Reading mutations in a nanobody against a BIG2 domain-containing protein

The target is a BIG2 domain-containing protein from unclassified Gemmatimonadota.

Target sequence: MTSRISVWLGALIPALVAVGCNPNTTVGLGRATTMLIDPAAVKLSAGDSSKMTVQILDEAGRPLLATAQATSTVPKVASVGPDPSASPDPRITGFRVRALSAGTSYIRITGLGLSDSVKVLVP

Starting nanobody, numbered sequentially along the chain: EVQLVESGGGLVQAGGSLRLSCAASGFTISIFHATWYRQAPGKEREWVAAILPDGRIYYADSVKGRFTISRDNSKNTVYLQMNSLKPEDTAVYYCNVGFDYPDGYYLEYWGQGTQVTVSS

Predicted complex (target, then binder):
């Protein structure tokens, strides 16, 4: 069994959760702190596509079972959609970025209170 | 009282089957994502199968086609049906459930685990 997490930060909700658990059941409270995106930037010719993967980590570096969302700031230049085939791991969200016309767009990615973006250049 | 209890482990011959149960009380399991993990002696814990509140299901490559995860909301229980068991499936199996808050905090529960031993 992995380490138990004690939540004693004076908040009533964490204290109630800790008091309400059977001794054979471990409770944890954590926080998402890091979003890892691969690749960090994309350059694609019009008509091409690329996969993109996103992983959300907690403060201990553990990958979380969380789904990220992605949108393109300039959809005429580049589109983005879900691509479950980009990774078989449920802790990694997969996307497909498609280059449509010359220009620059950003893929904005959000999840579990975090956000980041990836530049997409279509020459 | 919150409780998450795994059961159904045991000793089985290679090629056999077992069904693990992860029974929840004190909370509604269907709004949590549920994951089975396993840990063999001397090895790191690994994820095996997951079922999300919306019904999406995932399997590790090593068990795909042999294991089936399911959830029975009326019994507040998640199951792992394990068929065609191999000696390398020998491990303690843990049930983990989690609930993700919009602000980035998450709450999770772990059971104490159930031993699965597959003899050759």
């Amino acid at each position: 069994m992995t380490s138990r997490i004690s939540v004693w930060l004076g908040a009533l909700i964490p204290a109630l959760v800790a008091v309400g658990c059977n001794p054979n059941t471990t409770v944890g409270l954590g926080r998402a702190t890091t979003m890892l995106i691969d690749p960090a930037a994309v350059k694609l010719s019009a008509g091409d596509s690329s996969k993109m993967t996103v992983q959300i980590l907690d403060e201990a570096g553990r990958p979380l079972l969380a789904t990220a969302q992605a949108t393109s700031t300039v959809p005429k230049v580049a589109s983005v959609g879900p691509d479950p085939s980009a990774s078989p791991d449920p802790r990694i969200t997969g996307f497909r970025v498609r280059a449509l016309s010359a220009g620059t767009s950003y893929i904005r990615i959000t999840g579990l209170g975090l956000s980041d973006s990836v530049k997409v250049l279509v020459p | 009282e919150v409780q998450l209890v795994e059961s159904g482990g045991g000793l089985v011959q290679a090629g056999g089957s077992l069904r693990l149960s992860c029974a929840a009380s004190g909370f509604t399991i269907s709004i949590f994502h549920a994951t089975w993990y396993r840990q063999a002696p001397g090895k790191e814990r690994e994820w095996v199968a997951a079922i999300l509140p919306d019904g999406r299901i995932y399997y590790a490559d090593s068990v795909k086609g042999r294991f089936t995860i399911s959830r029975d909301n009326s019994k507040n229980t998640v199951y792992l049906q394990m068929n065609s068991l191999k000696p390398e499936d020998t491990a303690v199996y843990y049930c983990n459930v989690g609930f993700d808050y919009p602000d980035g905090y998450y709450l999770e529960y772990w059971g104490q685990g159930t031993q699965v031993t597959v003899s050759s």

Every structure and binding outcome here is computed, and none is measured.

The first trial makes T35S/Y101T/Y105G in the starting binder. Thr35 in CDR1 grazes the target's Leu65, while in CDR3 Tyr101 brushes target Leu112 and Tyr105 rests against target Arg31. Is binding increased, decreased or unchanged?

Prediction: Greatly decreased. The variant cannot be placed reliably on the target. Losing two aromatic rings may strip the loop of packing and support, but no single mutation can be blamed. The start remains the running best.

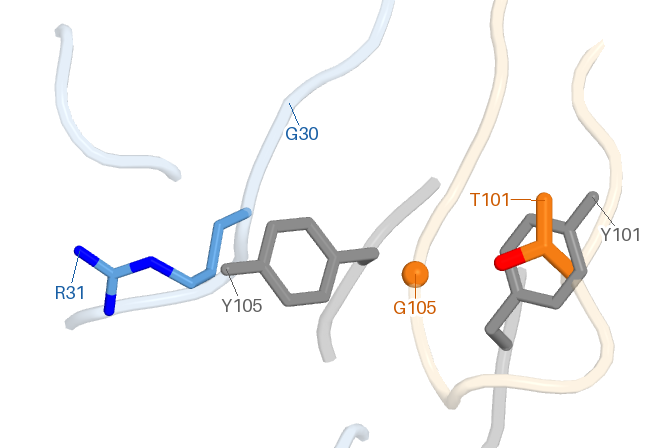
Y105G and Y101T near target Gly30 and Arg31, with old side chains gray, new ones orange and target residues blue. In every panel, a dashed line is a polar contact in that particular model; the text counts only contacts that most of the models share.

The next trial is E108I. The binder's Glu108, in CDR3, lies against target Gly28, shares a backbone hydrogen bond with it and forms a salt bridge with target Arg62. True or false: E108I weakens binding?

Prediction: True, it becomes weaker. No dependable pose emerges. Isoleucine keeps the backbone groups but cannot pair with arginine, so the missing charge is a likely cause. Glu108 stays.

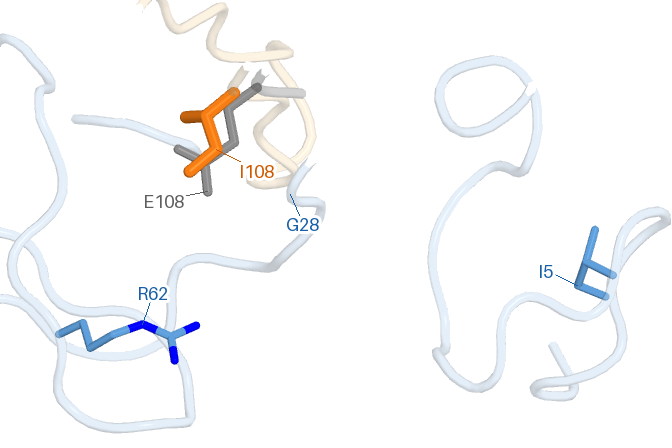
E108I with target Ile5, Gly28 and Arg62.

Now take G104P. The binder's Gly104, also in CDR3, makes a backbone hydrogen bond with target Ala32. Would the nanobody bind better or worse?

Prediction: Worse, with its placement uncertain. Proline has no amide hydrogen and forbids many angles open to glycine, either of which could upset this pairing. Gly104 is retained.

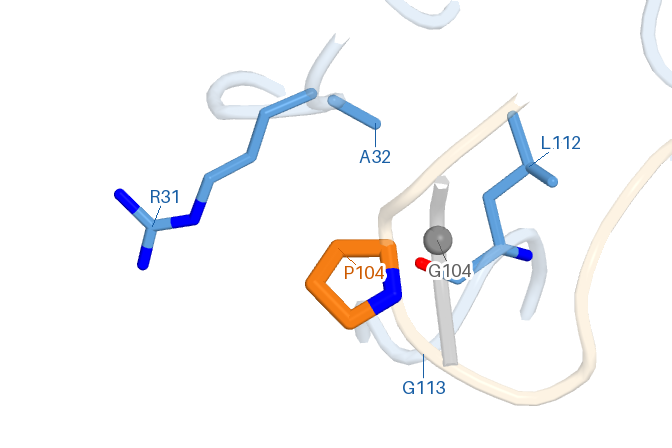
G104P with target Arg31, Ala32, Leu112 and Gly113.

The binder's Gly98, early in CDR3, has no lasting contact with the target. Say we introduce G98V. Gain, loss or no real change?

Prediction: No real change. Valine finds no steady partner either. There seems to be room for it, but the start remains the running best.

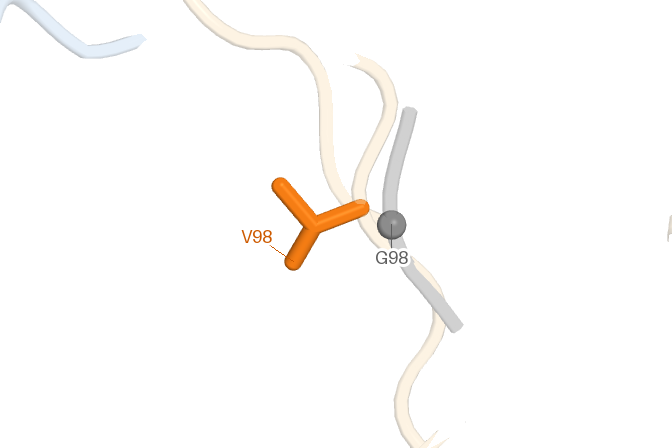
G98V, with no target residue close enough to draw.

Consider T35Y/D103Y/Y106D. The binder's Thr35 and Asp103 only skim target Leu65 and Leu112, respectively. Its Tyr106, in CDR3, lies against target Gly30, Arg31, Asp58 and Leu64, hydrogen-bonding to Asp58, Arg62 and the Gly30 backbone. Does this trial sacrifice binding strength?

Prediction: Yes, a great deal, and the variant is dropped without a credible pose. Aspartate at 106 would remove the ring and bring negative charge near target Asp58, though either new tyrosine could also do harm.

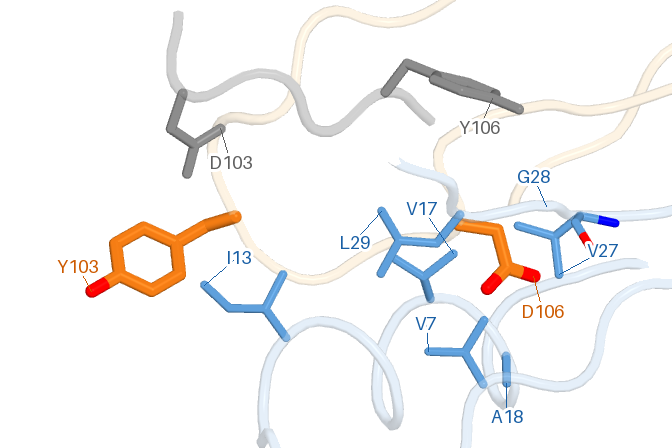
Y106D and D103Y with target residues including Val27, Gly28 and Leu29.

Next comes H33P in CDR1, where the binder's His33 leans on target Leu65. Does binding increase, decrease or hold?

Prediction: It decreases, and the pose becomes unreliable. Proline probably covers the leucine less well and may distort the backbone at the end of CDR1. His33 stays.

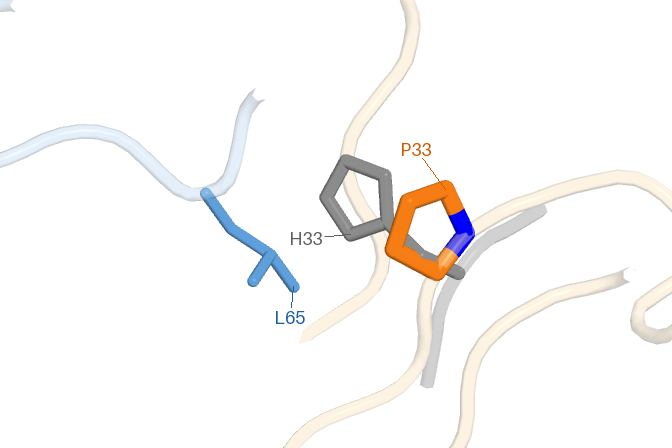
H33P beside target Leu65.

Y101K/L107E/E108S changes three CDR3 residues. Tyr101 lightly touches target Leu112, Leu107 grazes target Val27, Gly28 and Leu29, and Glu108 bonds to target Gly28 and Arg62. True or false: this makes a weaker binder?

Prediction: True, far weaker, with no trustworthy pose. Serine cannot keep the salt bridge, and two new charges arrive beside nonpolar target residues. Any of these could contribute, and none is kept.

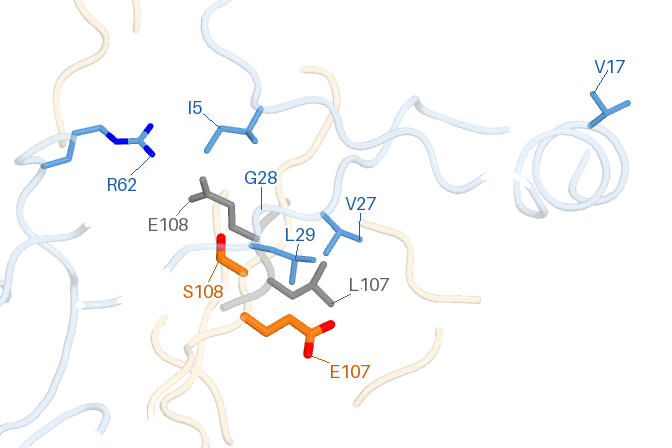
E108S and L107E with target Val27, Gly28, Leu29 and Arg62.

In Y58V/D100L, the binder gives up Tyr58 of CDR2, which sits against target Pro90, and Asp100 of CDR3, which sits against target Leu112. Better or worse?

Prediction: Better, and this becomes the running best. Val58 still meets Pro90, while Leu100 reaches target Leu65 and Ala66 as well as Leu112. Leucine plausibly suits that nonpolar patch better than a charged group, although the two mutations are not tested separately.

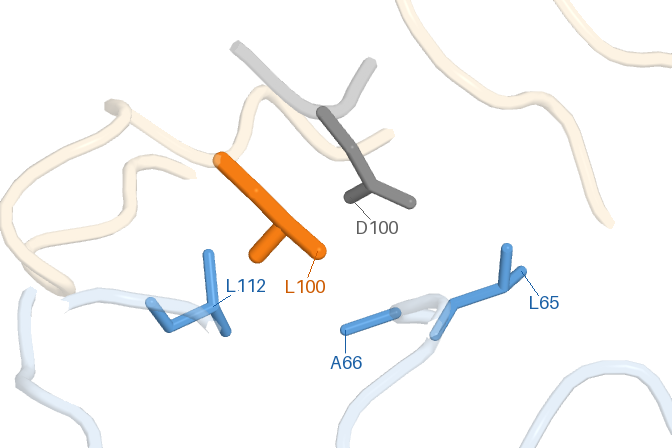
D100L with target Leu65, Ala66 and Leu112.

Suppose we add I29L to this running best. The binder's Ile29, in CDR1, has no regular target partner. Gain, loss or neither?

Prediction: Neither. Leucine also stays clear of the target, as might be expected of a conservative swap away from the interface. It is not adopted here.

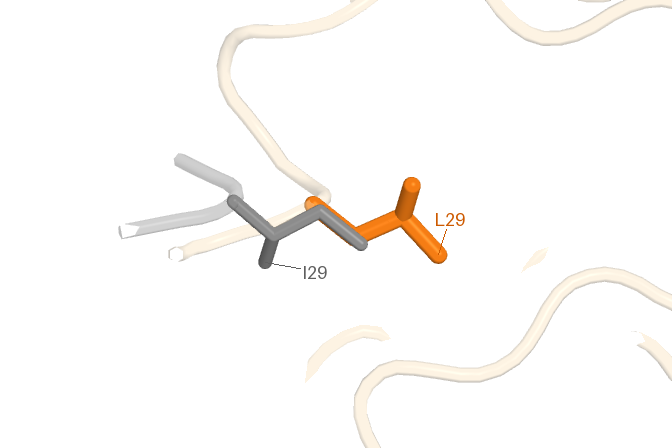
I29L, with no target residue within drawing range.

Now try F27Y/Y106N/Y109H. The binder's Phe27, in CDR1, makes no steady target contact. Tyr106 keeps its earlier partners and now also touches target Leu29, and Tyr109 of CDR3 covers target Thr25 and Val27. Is binding strength sacrificed?

Prediction: Yes, heavily. The variant has no reliable pose and is set aside. Asparagine and histidine offer less surface than tyrosine, which may loosen CDR3 from the target strand, but the individual effects are unresolved.

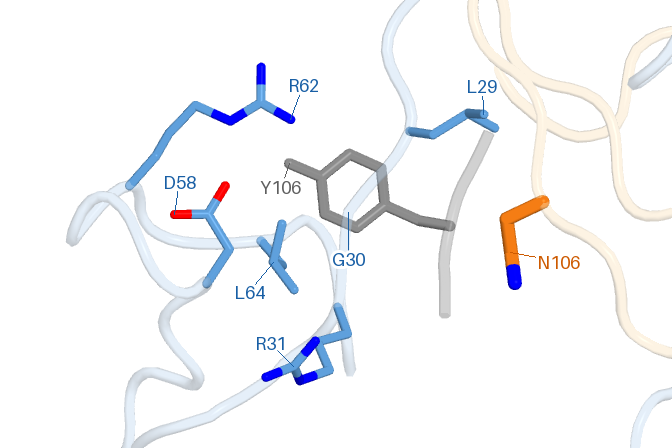
Y106N with target Gly30, Arg31, Asp58, Arg62 and Leu64.

The mutation F32I replaces another CDR1 residue with no persistent target contact, the binder's Phe32. Is binding increased, decreased or unchanged?

Prediction: Sharply decreased, and the pose is uncertain. The contacts do not explain this. Perhaps the ring supports the nanobody's own loops. Phe32 stays.

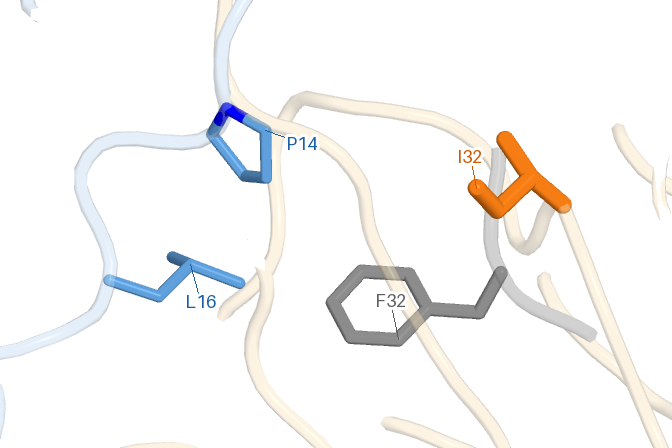
F32I with target Pro14 and Leu16.

G98V returns, this time in the binder carrying Y58V/D100L, where Gly98 still lacks a steady target contact. True or false: it weakens binding?

Prediction: False, binding strengthens, and Val98 joins the running best. Valine gains no steady contact, and the binder's Leu100 even loses target Leu65, so contacts do not account for the result. Valine may restrain CDR3 in a way that helps only alongside the earlier mutations.

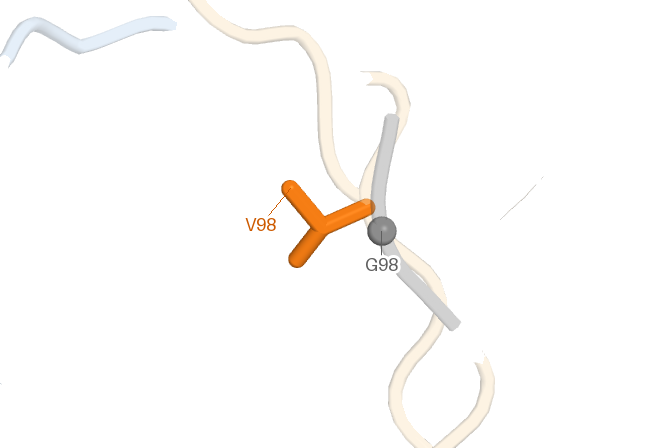
G98V, with no target residue near enough to show.

Next is L107Q. The binder's Leu107 now nestles against target Leu16 and Leu29. Would binding be better or worse?

Prediction: Worse. Glutamine touches both leucines and adds a hydrogen bond to the Leu16 backbone, while the binder's Leu100 picks up target Ala66. The new bond probably fails to repay the cost of putting a polar amide among nonpolar neighbours. Leu107 is kept.

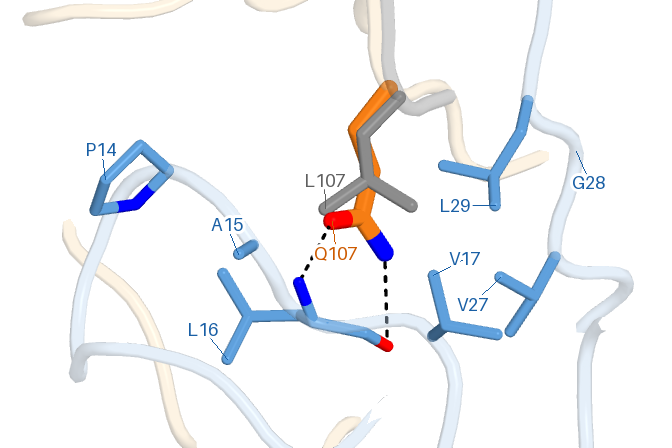
L107Q with target Leu16, Val27, Gly28 and Leu29.

Say we make I29L/P53S/V58F. Neither Ile29 in CDR1 nor Pro53 in CDR2 steadily touches the target, while Val58 contacts target Pro90. Gain, loss or no real change?

Prediction: Gain, and all three enter the running best. Leu29 and Ser53 stay off the target, and Phe58 lies on Pro90. Binder Trp47 gains target Asp89, Arg56 gains a hydrogen bond to target Thr67, and Leu100 gains target Ala66, while Tyr106 loses its bond to target Arg62. Aromatic rings often stack well on proline, but Phe58 cannot be credited alone.

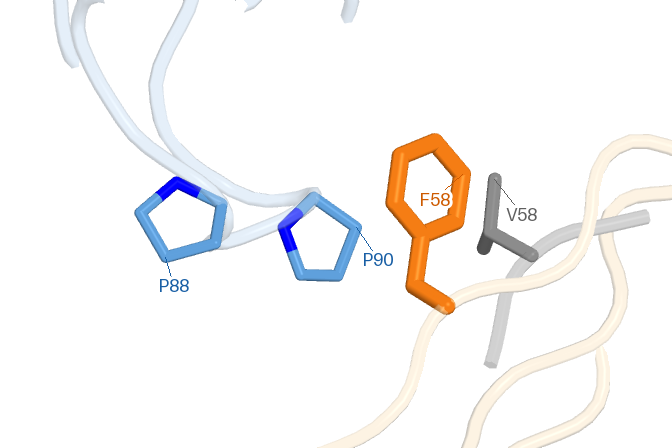
V58F with target Pro88 and Pro90.

Consider V98L/D103K in CDR3. Val98 now just brushes target Leu65, and Asp103 skims target Leu112 and Gly113. Does this sacrifice strength?

Prediction: No, strength is about preserved. Leu98 settles against Leu65, and Lys103 grazes target Arg31 and Leu112. Binder Tyr106 regains its bond to target Arg62, but Pro102 loses its backbone bond to Gly113. These shifts may cancel, and the running best stands.

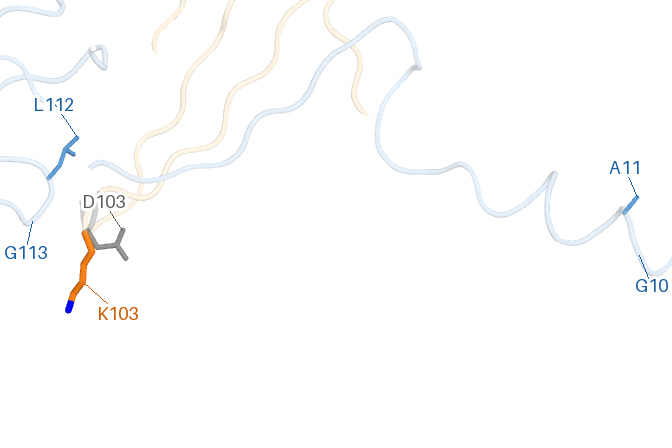
D103K with target Gly10, Ala11, Leu112 and Gly113.

Take F58S/N96Y/P102Y. The binder's Phe58 rests on target Pro90, and in CDR3 Asn96 hydrogen-bonds to target Arg62 and Pro102 to the backbone of target Gly113. Is binding increased, decreased or unchanged?

Prediction: Essentially unchanged, so these are not carried forward. Ser58 only grazes target Pro88 and Pro90, Tyr96 trades Arg62 for target Leu65, and Tyr102 keeps the backbone bond. Binder Val98 also meets Leu65 and Tyr106 bonds to Arg62 again, while Trp47 loses target Arg91. New packing may offset what is lost at position 58.

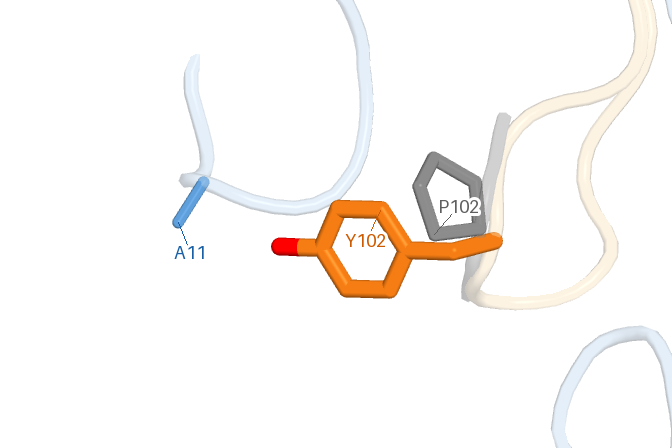
P102Y near target Ala11.

The overall best design carries I29L/P53S/Y58F/G98V/D100L. It is predicted to bind far better than the start, with moderate confidence in the modelled interface.

Its sequence: EVQLVESGGGLVQAGGSLRLSCAASGFTLSIFHATWYRQAPGKEREWVAAILSDGRIFYADSVKGRFTISRDNSKNTVYLQMNSLKPEDTAVYYCNVVFLYPDGYYLEYWGQGTQVTVSS

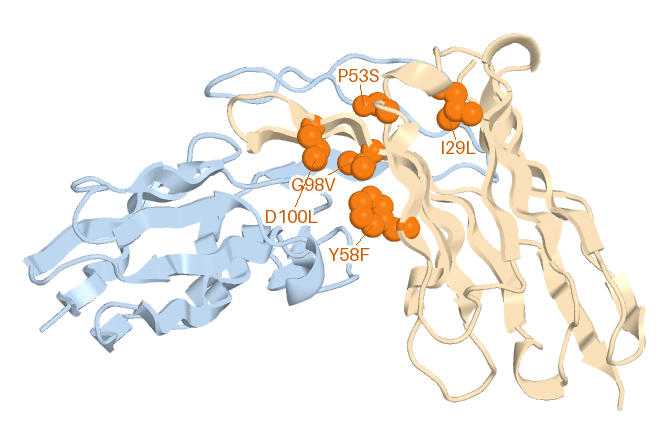
The final complex, with the target pale blue, the binder pale orange and side chains that differ from the start as orange spheres.

What, then, does this target want? The predictions favor a binder running alongside its strand, with the backbones of binder Gly104, Tyr106, Glu108, Trp110 and Gln112 bonded to target Ala32, Gly30, Gly28, Thr26 and Asn24. The binder's first four residues, never mutated here, add contacts around target Gly20 to Thr25.

Among binder side chains, the predictions favor glycine at 104, a nonpolar leucine at 107 and an acid at 108 for target Arg62. Tyrosines at 105, 106 and 109 look worth keeping, though they were changed only in combinations. His33 covers target Leu65, and Phe32 matters without steadily touching the target. Leu100 suits the patch at target Ala66 and Leu112, and Val98 helps once Y58V/D100L is present. Position 58, facing target Pro90, appears more forgiving, with phenylalanine in the best design. The changes to avoid are proline at 33 or 104, isoleucine at 32, a polar residue at 107 and removal of the charge at 108.